# Nanobody substitutions against a bacterial ABM domain-containing protein

Target, an ABM domain-containing protein: MFVAVYWWRVHPGKEDQFRAAWRRGTELITRIYGSLGSRLHRAADGRFVGIAEWPDEETWQHAMDAKMAYDEPETRAAFVDAIADAPHDPLLTLTVTDDLLLRTLDVADEDLGRM

Starting nanobody, numbered sequentially along the chain: EVQLVESGGGVVQPGGSLRLSCAASGFTGDYGMMYWYRQAAGIERELIASITFHGTTEYVDSVKGRFTISRDNSENTMYLQMNSLRAEDTGLYYCARDSDDGTSWLFLGPEDELYWGQGTLVTVSS

Predicted complex (target, then binder):
Amino acid sequence: MFVAVYWWRVHPGKEDQFRAAWRRGTELITRIYGSLGSRLHRAADGRFVGIAEWPDEETWQHAMDAKMAYDEPETRAAFVDAIADAPHDPLLTLTVTDDLLLRTLDVADEDLGRM
Amino acid sequence: EVQLVESGGGVVQPGGSLRLSCAASGFTGDYGMMYWYRQAAGIERELIASITFHGTTEYVDSVKGRFTISRDNSENTMYLQMNSLRAEDTGLYYCARDSDDGTSWLFLGPEDELYWGQGTLVTVSS
């Protein structure tokens, strides 16, 4: 599993616009290029940080070579309009070596797994 | 065929004003960001202003309050109103625009493969 980390600084008052465009763009990128999804975070310094998971580096590199383009230019325009600053390259690229994250079981209100 | 054509350059006195225009044609979409760059003799070309399709602008500090970027999306034309011109504003002014065929949504700022106009000369004689 390959992980890419991105950051954006968003214009004050455009956070909702940014998040909406980010959600739609992430959905399109997942469908077009085969990412495993992404999580958006707010850093203590006010930046947004996205952590995206990919099956492997090759799949991610193919998406990057295509500039993660998608055929929804209005979504892309809303995204860039909200952004005050961002880099050209990811902050980090990572390969998962050991995964010990504890996951919440996806169960209704029934209590499972203690038996 | 993709084209960017600048106009409106000329010779002006210090404190004077000029309005630059950039007409874009041949692009498949209207949503690309547009930019003004300038190049003084012996210096690398520098970004001075940018504008999104929605009209959000950014400026370098040296032109803030004196220059105003705008765009008319119906005419696919961008403008730069330059007021209170100084001798250091002398240079070639270039229009630039993002490519339609691969501008990344993950990043902000000019892509390495911008489309460029030929430039229009602004001379501020002191």
């Amino acid at each position: 599993m390959f992980v890419a980390v991105y950051w954006w600084r968003v214009h004050p008052g455009k956070e909702d616009q940014f998040r909406a465009a980010w959600r739609r763009g992430t959905e399109l990128i997942t469908r077009i290029y085969g990412s495993l999804g992404s999580r958006l975070h707010r850093a203590a310094d006010g930046r947004f940080v996205g952590i995206a998971e990919w099956p492997d580096e090759e799949t991610w590199q193919h998406a990057m070579d295509a500039k993660m383009a998608y055929d929804e230019p209005e979504t892309r325009a809303a995204f860039v309009d909200a952004i005050a600053d961002a880099p050209h390259d990811p902050l980090l690229t990572l390969t998962v070596t050991d995964d010990l994250l504890l996951r919440t079981l996806d169960v209704a209100d029934e209590d499972l797994g203690r038996m | 065929e993709v084209q960017l054509v600048e106009s409106g350059g000329g010779v002006v006195q210090p404190g004077g004003s000029l309005r630059l225009s950039c007409a874009a044609s041949g692009f498949t979409g209207d949503y690309g960001m547009m930019y003004w760059y300038r190049q003084a003799a012996g210096i690398e070309r520098e970004l001075i202003a940018s504008i999104t399709f929605h009209g959000t602008t950014e400026y370098v500090d040296s032109v803030k309050g004196r220059f105003t970027i705008s765009r008319d999306n119906s005419e696919n034309t961008m403008y730069l109103q330059m007021n209170s011109l100084r001798a250091e504003d002398t240079g070639l002014y270039y229009c630039a625009r993002d490519s339609d065929d691969g501008t990344s949504w993950l990043f902000l700022g000019p892509e390495d493969e911008l489309y460029w106009g030929q430039g229009t000369l602004v001379t501020v004689s002191s």

All structures and binding outcomes here are predictions from computer-modelled interfaces, not measurements.

## Trial 1

What does Asp98→Met do in the binder's CDR3?

It underperforms badly in silico, so the starting design remains the reference, the best design so far. Asp98 only grazes target Arg76, yet the methionine variant cannot be placed reliably. Removing a negative charge near that arginine may be the cause.

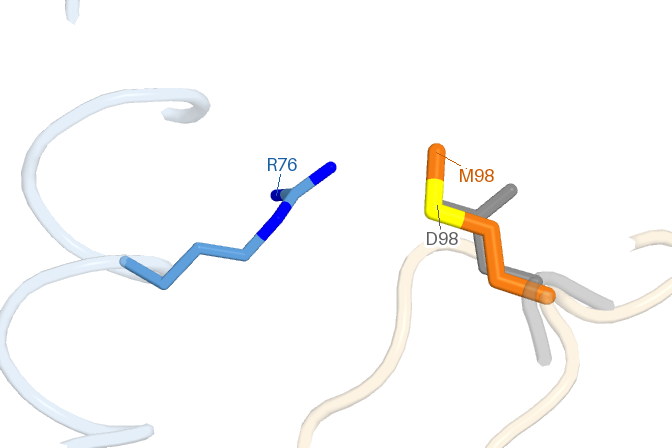
Asp98→Met laid onto the reference pose near target Arg76, with the old side chain gray, the new one orange and the target blue. Each close-up shows one of several predicted models, with close polar atoms joined by dashes; the description keeps to bonds found in a majority of the models.

## Trial 2

How does Gly29→His in CDR1 fare?

This variant outperforms the start and becomes the reference. Gly29 has no lasting contact, whereas histidine rests against target Pro73. Covering that nonpolar ring probably helps, even though binder Phe107 loses touch with target Pro90.

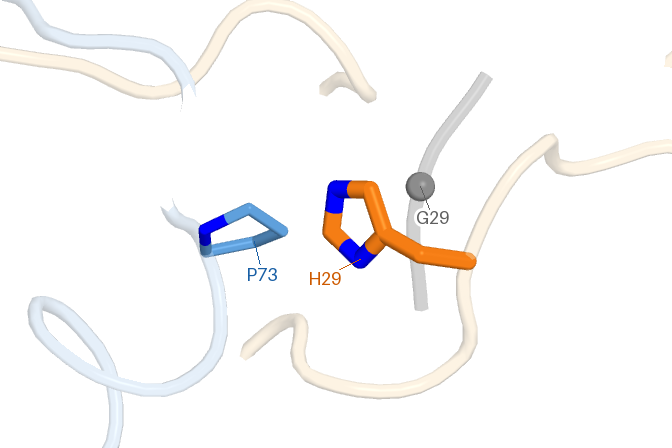
Gly29→His beside target Pro73.

## Trial 3

What happens with Leu108→Phe and Asp112→Thr in CDR3?

The pair falls far below the reference and is dropped. Leu108 brushes target Asp85, Ala86 and His88, and Asp112 brushes target Lys67; the variant has no dependable binding geometry. Such light contacts explain little, though added bulk or lost charge could matter.

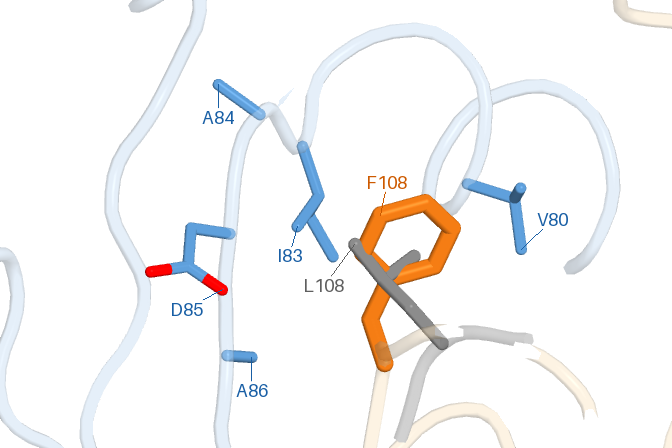
Leu108→Phe near target Val80, Ile83, Asp85 and Ala86.

## Trial 4

How do Ser104→His and Trp105→Phe affect CDR3?

They underperform by a wide margin, and neither is kept. Ser104 lies lightly against target Lys67 and Arg76, while Trp105 nestles among target Trp22, Ile29, Met68 and Phe79. No convincing complex emerges for the variant. Phenylalanine may underfill this hydrophobic patch, or histidine may crowd the loop.

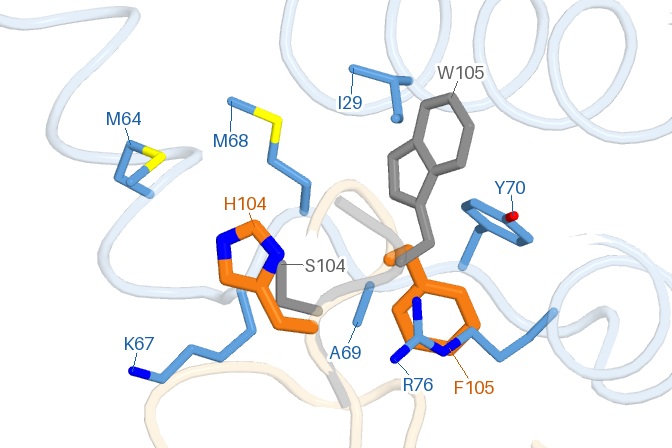
Ser104→His and Trp105→Phe with target Ile29, Lys67, Met68 and Arg76.

## Trial 5

What comes of Tyr31→Phe in CDR1 with Thr103→Val in CDR3?

The reference greatly outperforms this variant and stays. Tyr31 covers target Pro73, Glu74 and Ala77, and the Thr103 backbone hydrogen-bonds to target Arg76. Afterward, the binder's position is uncertain. Each substitution removes a hydroxyl, but their effects cannot be separated.

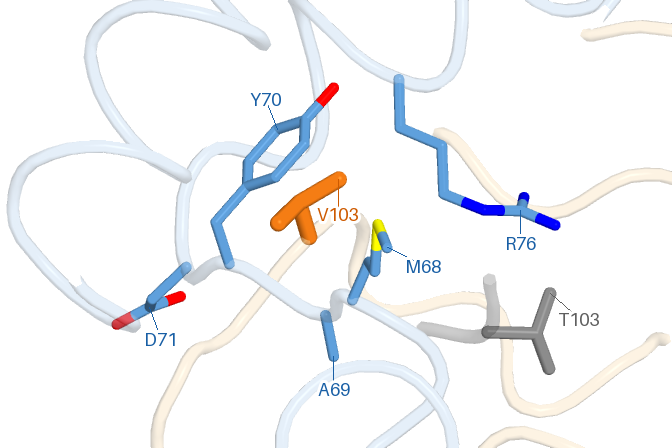
Thr103→Val laid onto the reference pose near target Met68, Tyr70 and Arg76.

## Trial 6

Where do Asp98→Glu and Leu106→Ile, both in CDR3, leave the design?

Together they outperform the reference and are carried forward. Glu98 keeps the salt bridge to target Arg76 that Asp98 makes in the current model. Leu106 contacts target Tyr6, while Ile106 also meets Trp8 and Met68 and hydrogen-bonds to Trp8 through its backbone.

Binder Phe107 regains target Pro90, and the Leu108 backbone bonds to target His88. The loop seems better seated, though either substitution could be responsible.

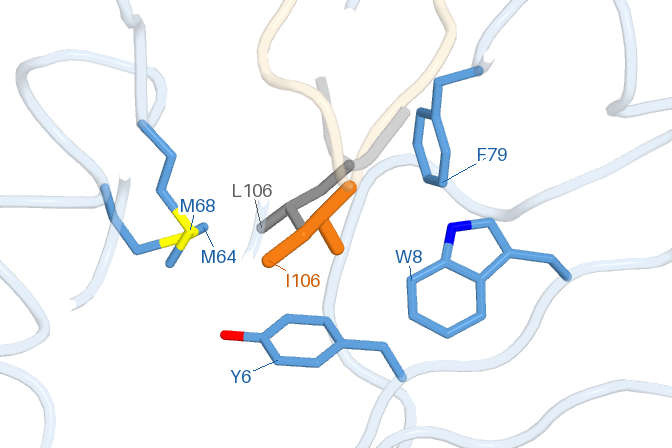
Leu106→Ile among target Tyr6, Trp8 and Met68.

## Trial 7

What is the effect of His29→Tyr in CDR1?

Tyrosine underperforms, so histidine stays. Both rings lie against target Pro73, and tyrosine adds a hydrogen bond to target Asp71. The contacts do not explain the decline, and an extra hydrogen bond evidently need not improve a design.

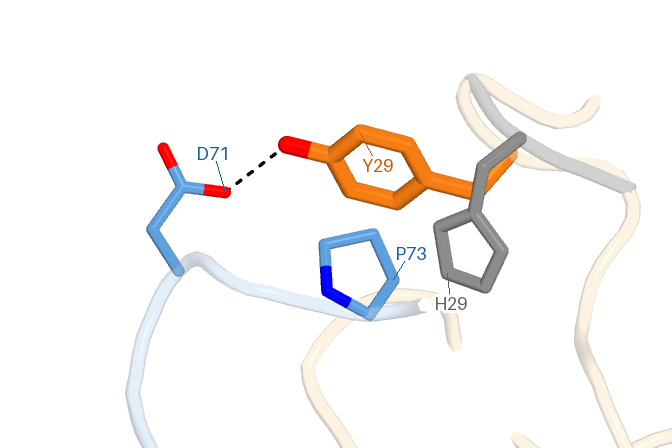
His29→Tyr beside target Asp71 and Pro73.

## Trial 8

How does Leu108→Ile in CDR3 compare?

It performs about level with the reference, which is retained. Leucine touches target Val80 and Ile83 and makes a backbone hydrogen bond to target His88, whereas isoleucine only skims His88. Similar size and hydrophobicity may matter more here than those particular contacts.

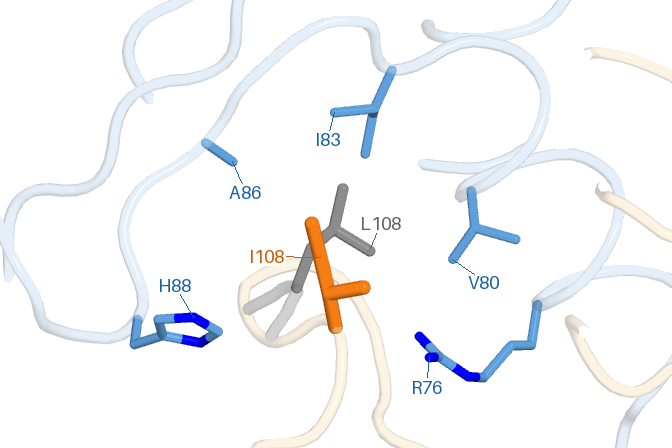
Leu108→Ile near target Val80, Ile83 and His88.

## Trial 9

What do Thr52→Ser and His54→Thr do in CDR2?

They underperform severely in silico and are discarded. Thr52 touches and hydrogen-bonds to target Asp81, while His54 lies across target Ala77, Ala78 and Asp81. The variant finds no reliable placement. Both side chains shrink, which may leave this target helix poorly covered.

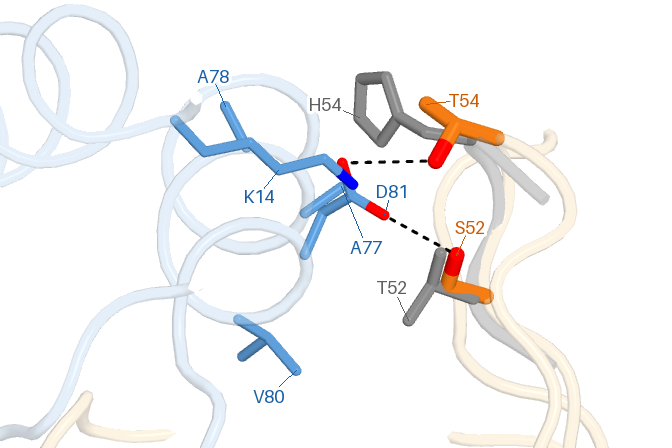
Thr52→Ser and His54→Thr facing target Ala77, Ala78 and Asp81.

## Trial 10

What follows from Met33→Trp in CDR1 plus Ile106→Phe in CDR3?

The result is far poorer, leaving the reference unchanged. Met33 leans on target Val80, and Ile106 fits against target Tyr6, Trp8 and Met68. With larger aromatic groups at both sites, the modelled complex becomes doubtful, perhaps because one or both lack room.

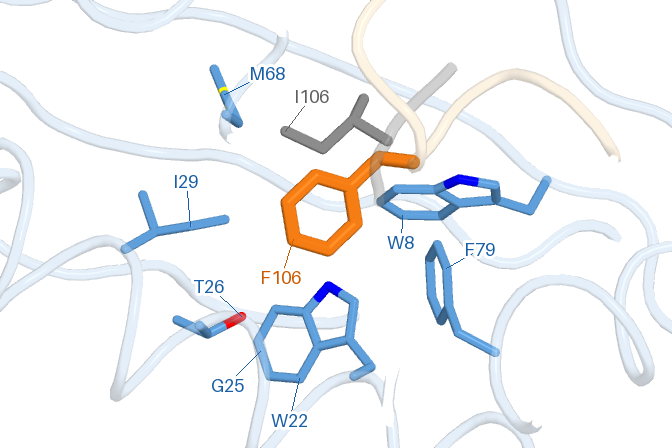
Ile106→Phe among target Trp8, Trp22, Met68 and Phe79.

## Trial 11

How does the design respond to Phe53→Ile in CDR2 and Thr103→Asp in CDR3?

It underperforms heavily, and both are set aside. Phe53 just reaches target Ala77, and Thr103 now only skirts target Lys67 and Arg76. Aspartate might seem suited to those positive neighbours, but the variant cannot be positioned with confidence. These slight contacts leave the loss unexplained.

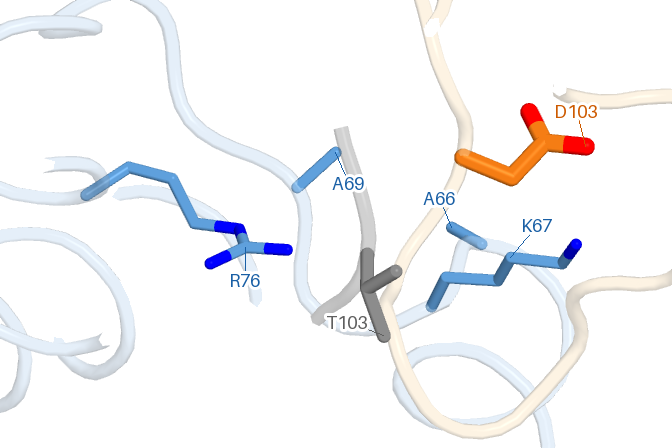
Thr103→Asp laid onto the reference pose near target Lys67 and Arg76.

## Trial 12

What about Thr56→Asn in CDR2 with Ser104→Met in CDR3?

This pair trails the reference by a long way and is not kept. Thr56 contacts target His11 and hydrogen-bonds to target Lys14 and Asp81; asparagine scarcely engages them. Met104 trades serine's hydrogen bond to the target Lys67 backbone for contact with target Met68, and binder His54 loses target Ala78. The missing polar bonds plausibly contribute.

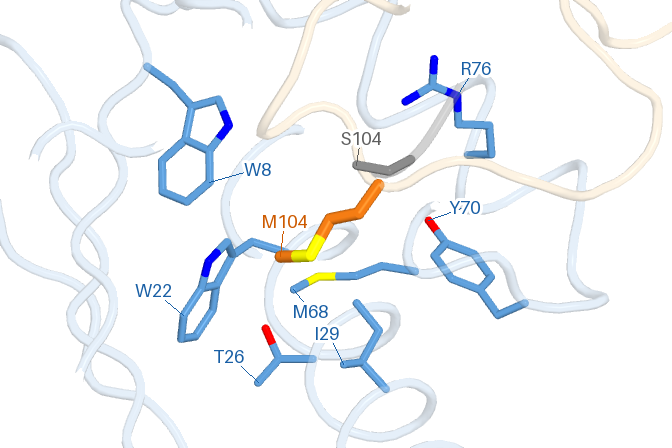
Ser104→Met near target Met68, Tyr70 and Arg76.

## Trial 13

How do Ile106→Leu and Gly109→Ser fare in CDR3?

The combination outperforms the reference and replaces it. The restored leucine keeps target Tyr6 and Met68 and the backbone bond to Trp8, but no longer packs against Trp8. Gly109 grazes target His88, serine also grazes Arg76, and the binder's Phe107 backbone gains a hydrogen bond to that arginine. Serine may steady the loop, although its effect is not isolated.

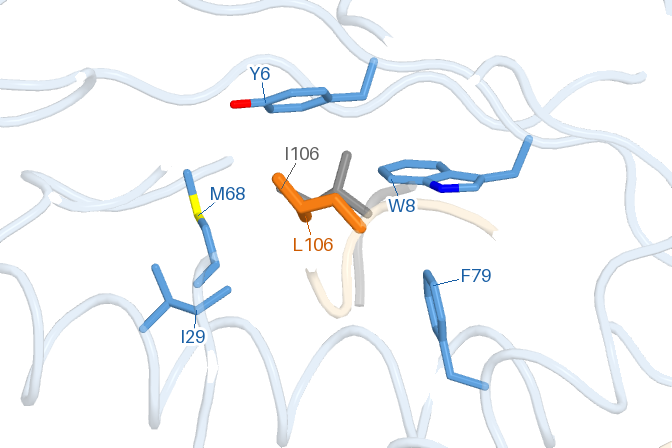
Ile106→Leu among target Tyr6, Trp8 and Met68.

## Trial 14

What results from Tyr31→Asn in CDR1 and Trp105→Ala in CDR3?

The variant underperforms and is dropped. Asn31 retains target Pro73 and Ala77 and bonds to the Pro73 backbone, but loses Glu74. Trp105 contacts target Met68 and Tyr70, with a backbone bond to Arg76; alanine keeps only Tyr70. Losing aromatic surface at either site could account for the decline.

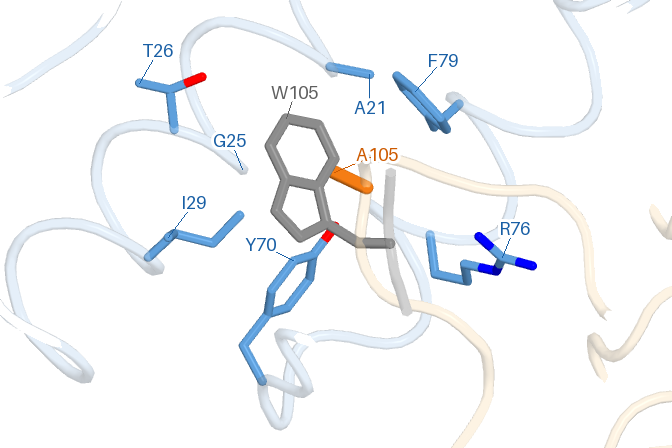
Trp105→Ala near target Tyr70, Arg76 and Phe79.

## Trial 15

What does Thr52→Phe do in CDR2?

It underperforms sharply, so threonine remains. Thr52 sits against target Asp81 and hydrogen-bonds to it, while the variant yields no trustworthy arrangement. Phenylalanine has no hydroxyl to offer and is probably too bulky here.

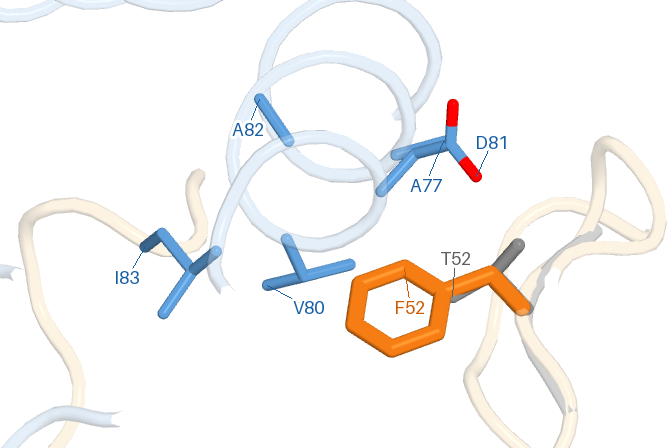
Thr52→Phe laid onto the reference pose near target Val80 and Asp81.

## Trial 16

How does Pro110→Arg in CDR3 turn out?

Arginine outperforms proline in silico, giving a new reference. It preserves the contact with target His88 and adds a salt bridge to target Asp89. That pairing appears to outweigh two losses: binder Phe107's contact with target Met64, and binder Glu113's salt bridge to target Lys67.

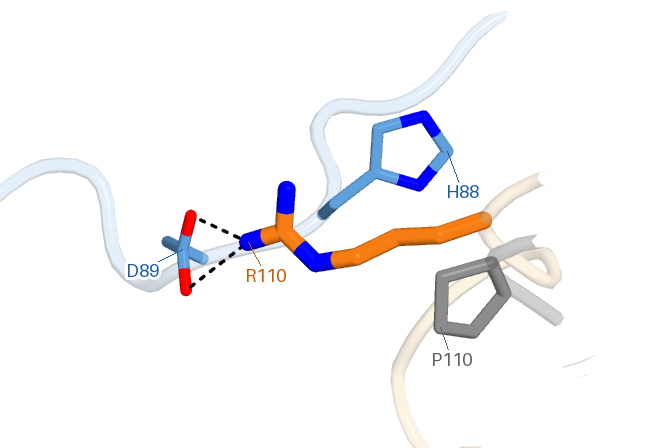
Pro110→Arg beside target His88 and Asp89.

## Trial 17

What changes with Tyr31→Ser in CDR1?

The reference outperforms it, and tyrosine stays. The ring spans target Pro73, Glu74 and Ala77, whereas serine hardly reaches Pro73 and Ala77. Elsewhere, binder Phe107 recovers target Met64 and binder Leu108 loses target Ile83. Serine is probably too small to cover this helix surface.

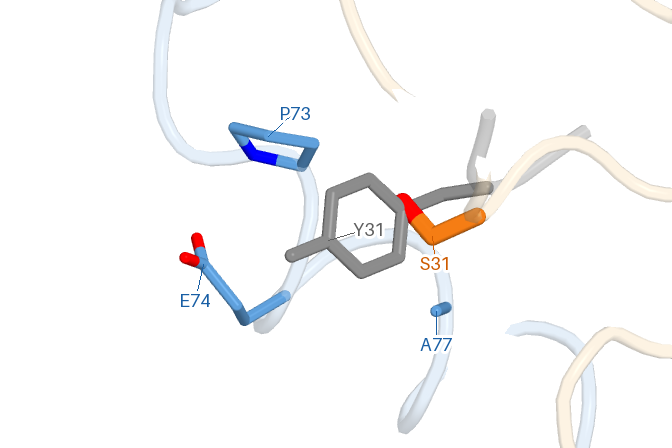
Tyr31→Ser facing target Pro73, Glu74 and Ala77.

## Trial 18

Where does Thr56→Lys in CDR2 place the design?

It lands far behind the reference and is rejected. Lysine still touches target His11 but loses the hydrogen bonds to target Lys14 and Asp81. Binder His54 and Trp105 also lose target Ala78 and Pro73, respectively. A long, positive side chain likely fits poorly beside Lys14.

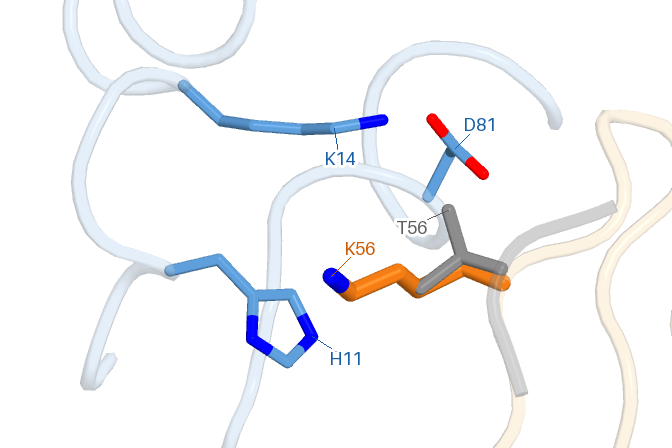
Thr56→Lys near target His11, Lys14 and Asp81.

## Which design is best overall?

The design from trial 16 far outperforms the start in silico and has a confidently predicted interface. It carries Gly29→His, Asp98→Glu, Gly109→Ser and Pro110→Arg.

Final sequence: EVQLVESGGGVVQPGGSLRLSCAASGFTHDYGMMYWYRQAAGIERELIASITFHGTTEYVDSVKGRFTISRDNSENTMYLQMNSLRAEDTGLYYCARESDDGTSWLFLSREDELYWGQGTLVTVSS

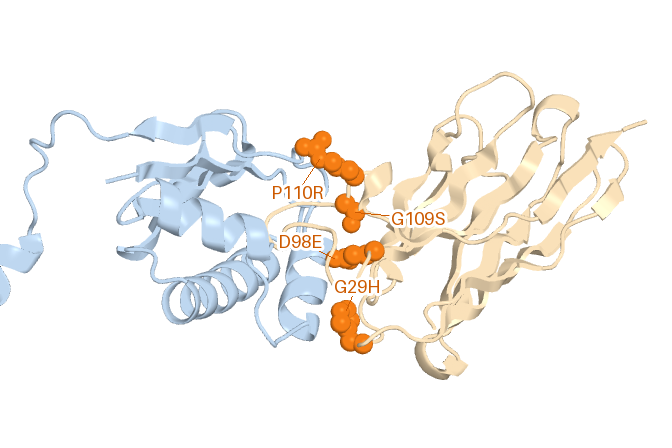
The final complex, with the target pale blue, the binder pale orange and side chains that differ from the start as orange spheres.

## What does this target want from a binder?

In CDR1, the predictions favor rings against the target surface from Pro73 to Ala77, specifically His29 and Tyr31. In CDR2, they favor compact hydrogen-bonding threonines at 52 and 56 around target Asp81, with His54 covering the helix.

In CDR3, they favor a hydrophobic run of Trp105, leucine or isoleucine at 106, Phe107, and leucine or isoleucine at 108. Complementary charges flank it, with Glu98 facing target Arg76 and Arg110 facing target Asp89.

The predictions argue against replacing the acid at 98 with methionine, shrinking Tyr31, enlarging Thr52 or Thr56, and placing tyrosine at 29. Phenylalanine at 106 or 108, smaller residues at 105 and replacements for Thr103 also look unfavorable, though that evidence comes only from paired substitutions.